# Side-chain replacements in a minibinder against elongation factor P hydroxylase

The target is bacterial elongation factor P hydroxylase.

Target sequence: MHHRYSDLISIFDALFAVTESTVLRAGDNEPIYKPAASEQHRAEIIFAHGYFSSALHEIAHWCIAGSYRRTLVDYGYWYEPDGRSAEKQSEFARVEIKPQALEWVFSVASGCIFNFSADNLALGGSVVDESWRRFQQDVMAAARRYAAMGLPPRAEILASTLAEFYGTGNKWRDPTNYQLDDHWSYPHETDHRTNEIIRPLSSRSAQ

Starting binder sequence: MREPRYTRREMERLVRESPLAREKREARRALRERRERGADFTDADRDAGVARLARVVLAHHELAAELRRQVR

Co-folded model of the target and the binder:
Amino acid sequence: MHHRYSDLISIFDALFAVTESTVLRAGDNEPIYKPAASEQHRAEIIFAHGYFSSALHEIAHWCIAGSYRRTLVDYGYWYEPDGRSAEKQSEFARVEIKPQALEWVFSVASGCIFNFSADNLALGGSVVDESWRRFQQDVMAAARRYAAMGLPPRAEILASTLAEFYGTGNKWRDPTNYQLDDHWSYPHETDHRTNEIIRPLSSRSAQ
Amino acid sequence: MREPRYTRREMERLVRESPLAREKREARRALRERRERGADFTDADRDAGVARLARVVLAHHELAAELRRQVR
Repeated sequence: MHHRYSDLISIFDALFAVTESTVLRAGDNEPIYKPAASEQHRAEIIFAHGYFSSALHEIAHWCIAGSYRRTLVDYGYWYEPDGRSAEKQSEFARVEIKPQALEWVFSVASGCIFNFSADNLALGGSVVDESWRRFQQDVMAAARRYAAMGLPPRAEILASTLAEFYGTGNKWRDPTNYQLDDHWSYPHETDHRTNEIIRPLSSRSAQ
Repeated sequence: MREPRYTRREMERLVRESPLAREKREARRALRERRERGADFTDADRDAGVARLARVVLAHHELAAELRRQVR
């Protein structure tokens, strides 16, 4: 199954350009959300690098954002230069649980591979720790609740349309499709064209 | 005394049997068949097929939401 970001743009715009005055666009190196500059313009969700998975991630944040947050420019980016800020990392993890859970649901609905986004949570180190494992468990629990209980309204419409377009049926509604994979024990690289995991570098030293 | 407009079972039937459910299946089938034929499937054909599918999915979703507000 082939996942072109241009298909996702077509789907998103057909659903939301009029009803939510919002469009999806590919951008450069950094994602950004731009609220409408006037009533004659639409808000823009701009995802980085033209990656399908990056678009799903930014859409997931948008689906959770309340009306006030959708009036603000949002760079979709948090950077903490102090590596000792454990409190900031915990805060970052908490705000990413729901968006990554929705991204996972969208990935299942699209029939594409999901990976946790480590780049938003931590810098440096390849050491597996309890907070990374706990984060993954929290995301899985949230995704299972979404599958069983329902998604935010914009997300529900998008997941339904993705499932129809890609022919995945009701798989995104089955909580058992959200299970942790051993490949996620470490932050790792992915092939950005396919979202497949590039072989983990630390498999020999994983403890 | 108020009467409920629909039971949950009636609502589910109305959503399932709506012409919009049939239109959704037709839009999906037409888009899939165009892709499978291959040679003339252009970006414009995809965008038109996606737009048709999206409109029907949205309309069907809105019908279901309206009917749910009327369930006892």

All structures and changes in binding described here are computed predictions, and none has been measured.

(1) V57A, in helix 3 of the binder, is predicted to be harmless relative to the starting design, which serves as the first reference. Val57 rests against target Ser160 and Thr161, whereas alanine reaches only Thr161. Nearby, binder Leu58 gains contact with target Leu15, and binder Leu53 loses it with target Glu164. The extra methyl groups of valine appear dispensable, but removing them brings no advantage and Val57 stays.

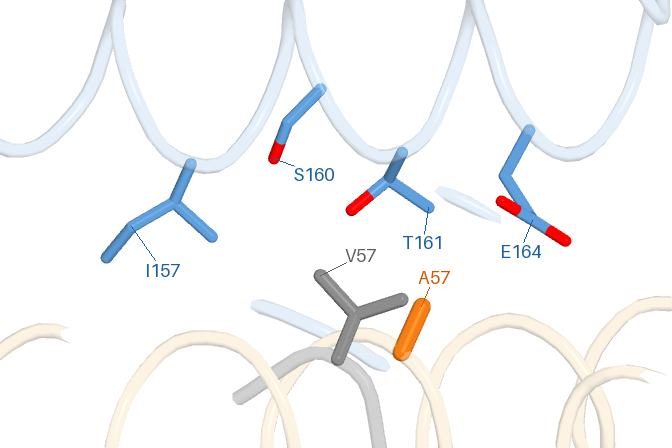
V57A beside target Ser160 and Thr161, with the old side chain in gray, the new one in orange and target residues in blue. Throughout, dashed lines are the polar contacts of just the one model drawn; the text goes by what most predictions agree on, which may be fewer bonds.

(2) V57Y greatly reduces predicted binding. The variant cannot be placed reliably on the target, so its contacts are unknown. Since both valine and alanine are accommodated, the likely explanation is that the space beside target Ser160 and Thr161 is too tight for an aromatic ring. The reference is retained.

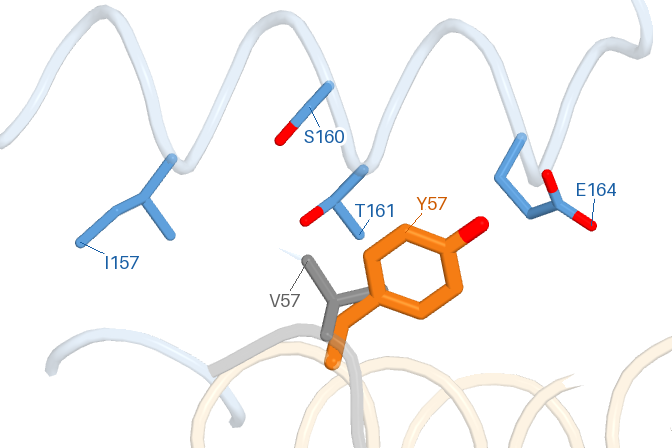
V57Y with target Ile157, Ser160, Thr161 and Glu164.

(3) L53H, one turn earlier in helix 3, gives a far poorer predicted binder. In the reference, Leu53 lies against target Glu164 and Phe165; with histidine, no dependable arrangement of the complex emerges. A polar, rigid imidazole is presumably a poor substitute for an aliphatic side chain against the phenylalanine ring. Leu53 is kept.

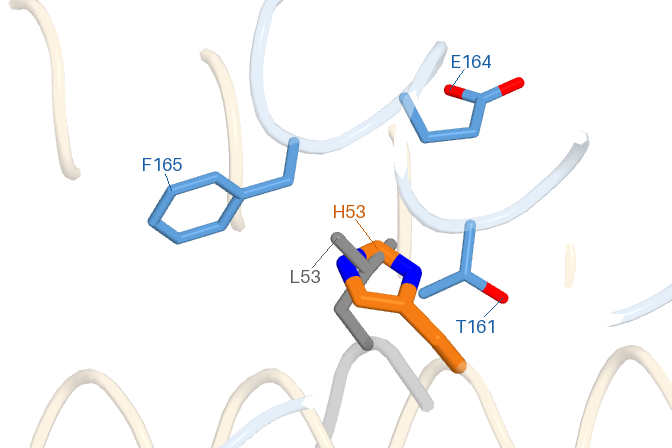
L53H superimposed on the reference pose, near target Thr161, Glu164 and Phe165.

(4) D47Q, also in helix 3, is predicted to be helpful. Asp47 forms a hydrogen bond with target Ser10, while glutamine only grazes target Ser6 and Ser10. New packing appears elsewhere, as binder Arg46, Ala54 and Leu58 meet target Arg4, Ile11 and Leu15, respectively. The benefit may come from removing a negative charge near target Asp7 and letting the helix settle more closely. This variant becomes the reference.

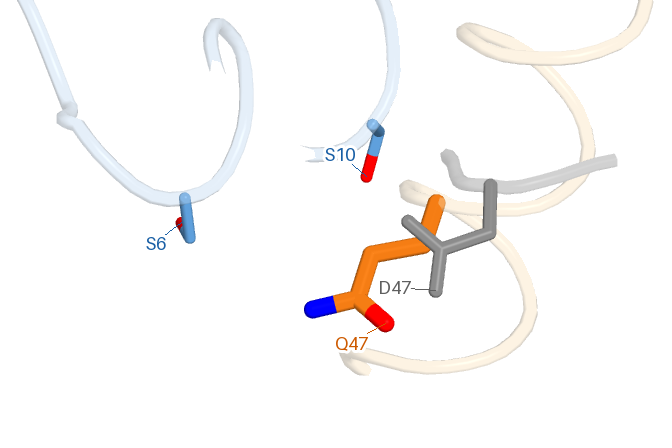
D47Q opposite target Ser6 and Ser10.

(5) With V50I, predicted binding is essentially unchanged. Val50, on helix 3, sits among target Ser10, Ile11 and Phe165, and isoleucine preserves these contacts while extending to target Asp7. Binder Ala54 shifts its packing from target Ile11 to Ala14. The site seems to accept a slightly larger branched side chain without rewarding it, and the reference keeps valine.

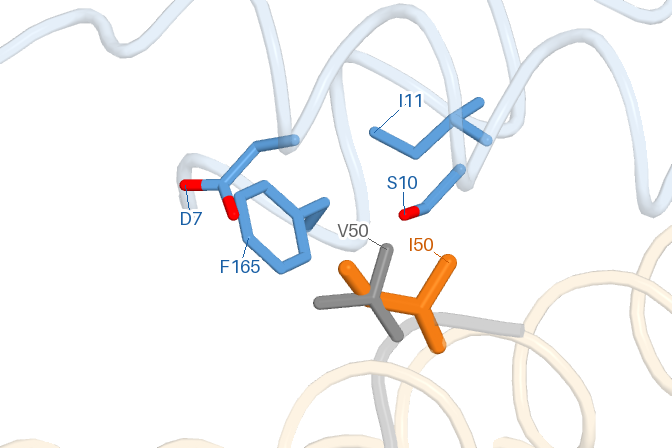
V50I among target Asp7, Ser10, Ile11 and Phe165.

(6) L58Q is predicted to be very harmful. Leu58, further along helix 3, covers a hydrophobic patch formed by target Leu15 and Ile157. The glutamine variant has no well-defined position on the target, plausibly because burying an amide between these side chains costs it hydrogen bonds to water with little in return. The replacement is not carried forward.

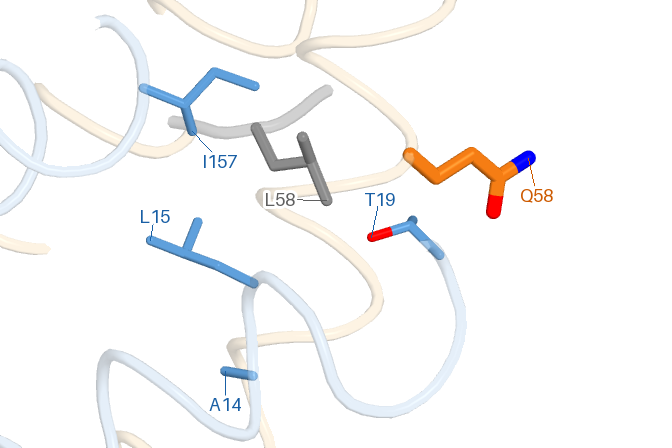
L58Q overlaid on the reference pose, with target Ala14, Leu15, Thr19 and Ile157.

(7) K24H, in helix 2, sharply reduces predicted binding. Lys24 lies along target Glu164 and forms a salt bridge with it, whereas the histidine complex is too uncertain for contacts to be assigned. Histidine is shorter, less flexible and mostly uncharged, and this variant does not distinguish which difference matters. Lys24 remains.

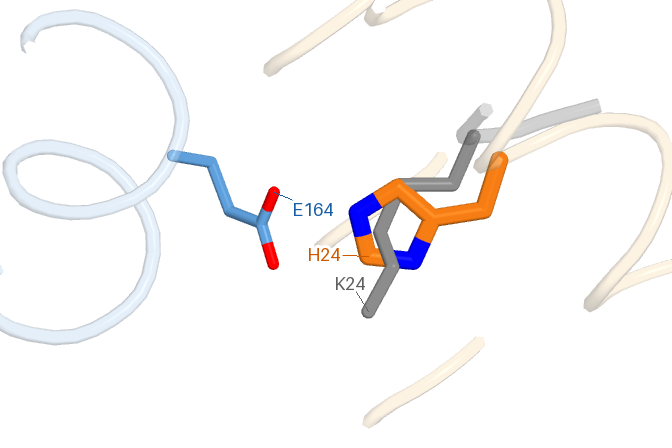
K24H next to target Glu164.

(8) Q47Y yields a poorer predicted binder. Where glutamine scarcely meets the target, tyrosine presses against target Ser10, and binder Ala54 loses its contact with target Ile11. Both side chains are neutral, so lack of charge is evidently not sufficient here; the bulky ring may interfere with the seating of helix 3. The reference retains Gln47.

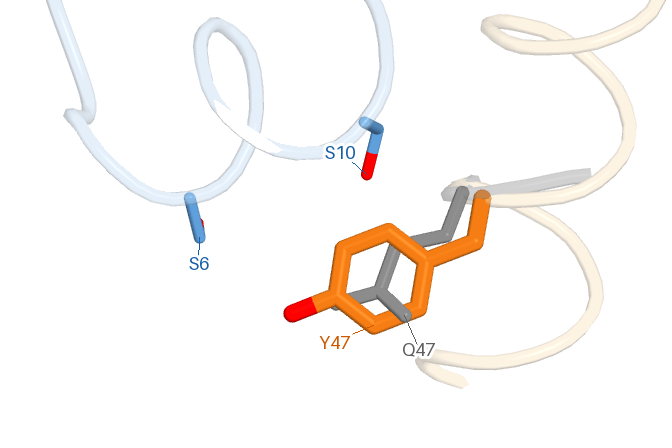
Q47Y facing target Ser6 and Ser10.

(9) R35I, in helix 2, improves predicted binding. Arg35 both contacts target Phe165 and donates a hydrogen bond to its backbone. Isoleucine gives up the hydrogen bond and keeps the packing, which suggests that a compact hydrophobic group suits this aromatic surface better than a long, charged one. The new reference carries D47Q and R35I.

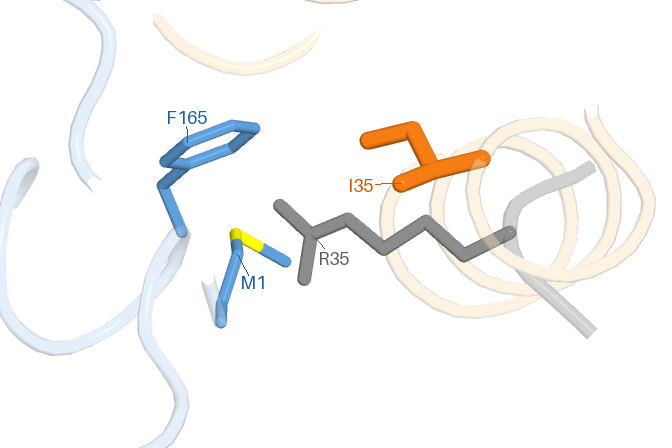
R35I with target Met1 and Phe165.

(10) R46P, in helix 3, is predicted to be strongly harmful. Arg46 forms a salt bridge with target Asp7 and lies against target Arg4 despite their like charges. Proline makes no persistent contact with the target. Binder Gln47 gains packing and a hydrogen bond with target Ser10, but binder Ile35 parts from target Phe165. Because proline lacks the backbone NH needed for helical hydrogen bonding, distortion of the helix probably adds to the loss of contacts. Arg46 is kept.

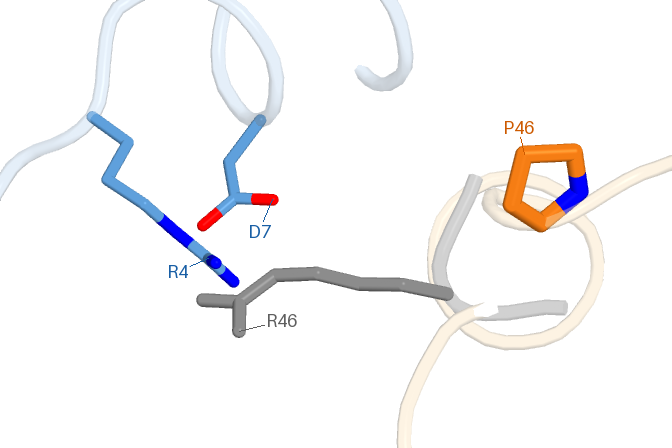
R46P near target Arg4 and Asp7.

(11) G49A leaves predicted binding about the same. Neither residue at this helix 3 position engages the target consistently. Alanine generally favors a helix more than glycine does, but no benefit is apparent here, and the reference stands.

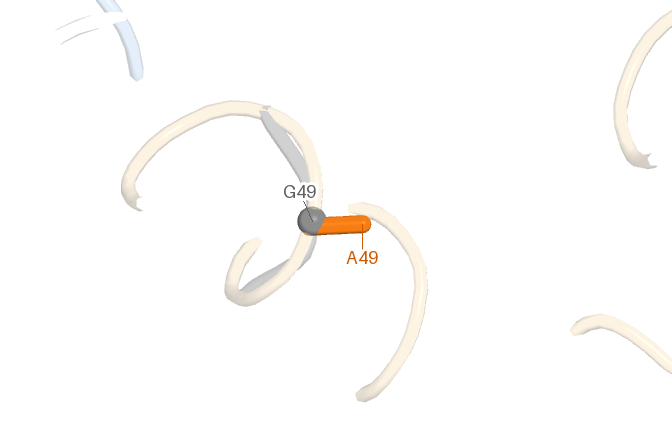
G49A, with no target residue close enough to be drawn.

(12) R46Y is predicted to be harmless. Tyrosine exchanges the salt bridge to target Asp7 for a hydrogen bond, rests on target Ser10 and removes the positive charge beside target Arg4. The backbone of binder Ala39 now hydrogen-bonds to target Arg4, binder Phe41 meets target Ser6, and binder Gln47 hydrogen-bonds to target Ser10. Binder Val50, however, loses target Phe165. These gains and losses appear to cancel, so arginine stays. The result also suggests that the damage from proline involves more than the missing salt bridge.

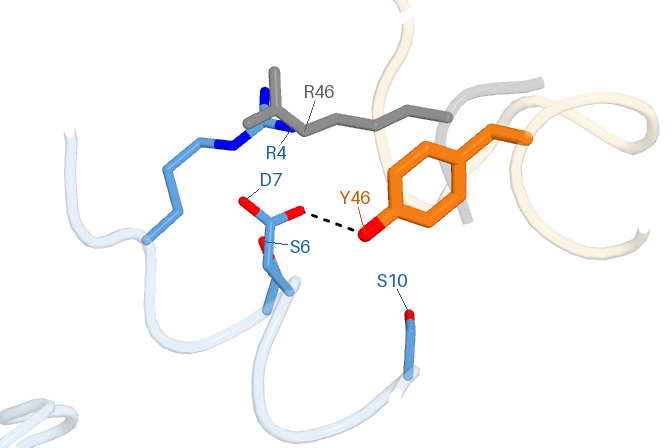
R46Y with target Arg4, Ser6, Asp7 and Ser10.

(13) L53M gives an equally good predicted binder, or nearly so. Methionine lies against target Phe165 as leucine does, although binder Ala54 loses contact with target Leu15. Taken with the histidine variant, this points to a preference for a nonpolar, adaptable side chain at position 53. The reference keeps leucine.

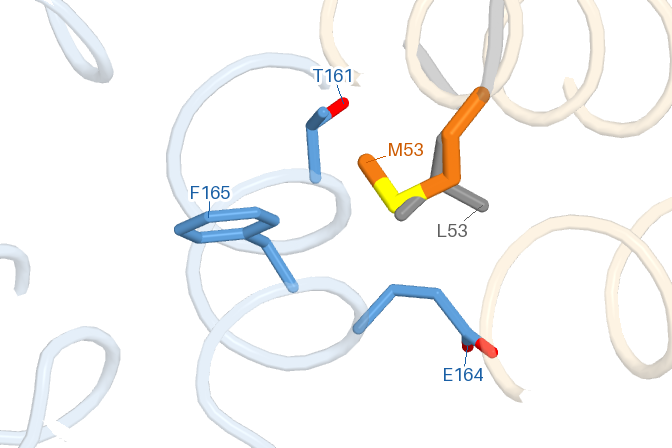
L53M beside target Thr161, Glu164 and Phe165.

(14) R28G, in helix 2, produces a better predicted binder. Arg28 lies against target Glu164 and hydrogen-bonds to its backbone, while glycine hardly reaches it. Binder Arg32 takes over that backbone hydrogen bond and also contacts target Phe165. Binder Lys24 trades its salt bridge with target Glu164 for a hydrogen bond to target Ser160, and binder Arg46 and Val57 lose their packing against target Arg4 and Glu164, respectively. Removing the large side chain may allow its neighbors to find more favorable positions. R28G joins the reference.

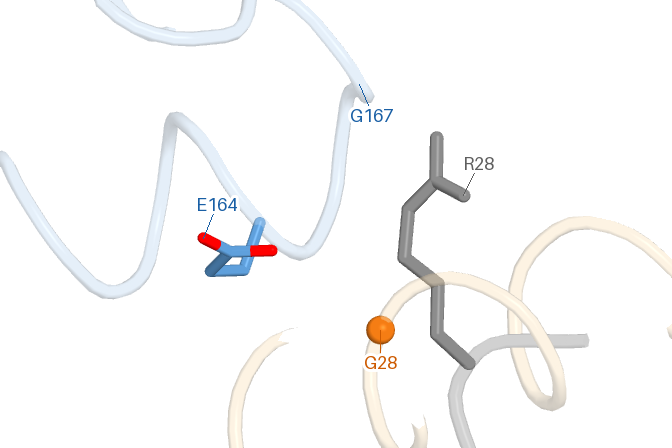
R28G near target Glu164 and Gly167.

(15) L31Y has no appreciable effect on predicted binding. Either residue at this helix 2 position contacts target Phe165. With tyrosine, binder Ile35 no longer reaches that ring and binder Arg46 loses its salt bridge to target Asp7; the contacts do not explain why these losses carry no evident cost. Leu31 is retained.

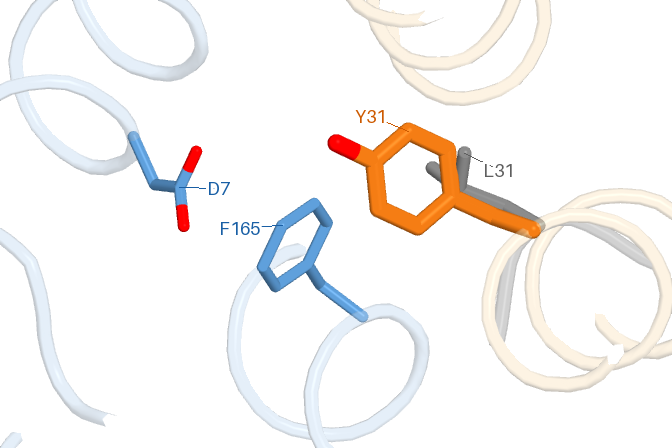
L31Y with target Asp7 and Phe165.

The best design of the series combines D47Q, R35I and R28G. It is a far better predicted binder than the starting design, and its interface is modelled with confidence.

Final binder sequence: MREPRYTRREMERLVRESPLAREKREAGRALRERIERGADFTDADRQAGVARLARVVLAHHELAAELRRQVR

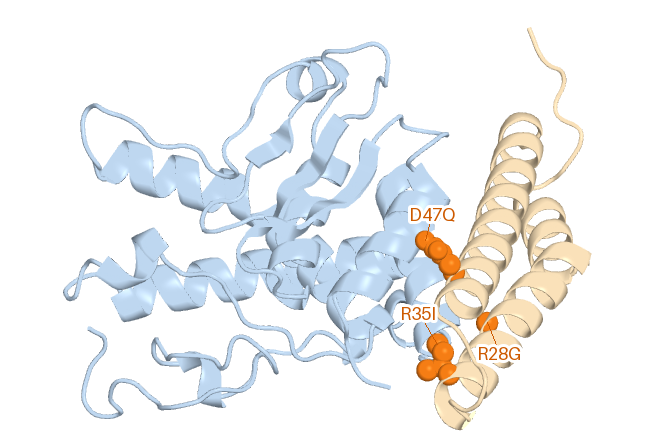
The final complex, with the target in pale blue, the binder in pale orange and the side chains that differ from the start as orange spheres.

The predictions favor a binder that presents a largely nonpolar stripe along helix 3. Binder Val50 meets target Ser10, Ile11 and Phe165, and binder Leu53 meets target Thr161, Glu164 and Phe165, with isoleucine and methionine as their respective acceptable alternatives. Binder Leu58 covers target Leu15 and Ile157, and position 57 suits a small residue, valine or alanine, against target Thr161. Binder Ala54 and His61 complete this face, although neither is varied.

On helix 2, the predictions favor hydrophobic packing around target Phe165, from leucine or tyrosine at position 31 and isoleucine at 35. They also favor glycine at 28, with binder Arg32 bonding to the backbone of target Glu164, and lysine at 24, whose reach may matter more than its salt bridge. Toward the polar edge formed by target Arg4, Asp7 and Ser10, binder position 46 accepts arginine or tyrosine as a partner for the aspartate, and position 47 does better with glutamine than with aspartate or tyrosine. The replacements most clearly to avoid, on these predictions, are polar residues at 53 and 58, a large ring at 57, histidine at 24 and proline at 46.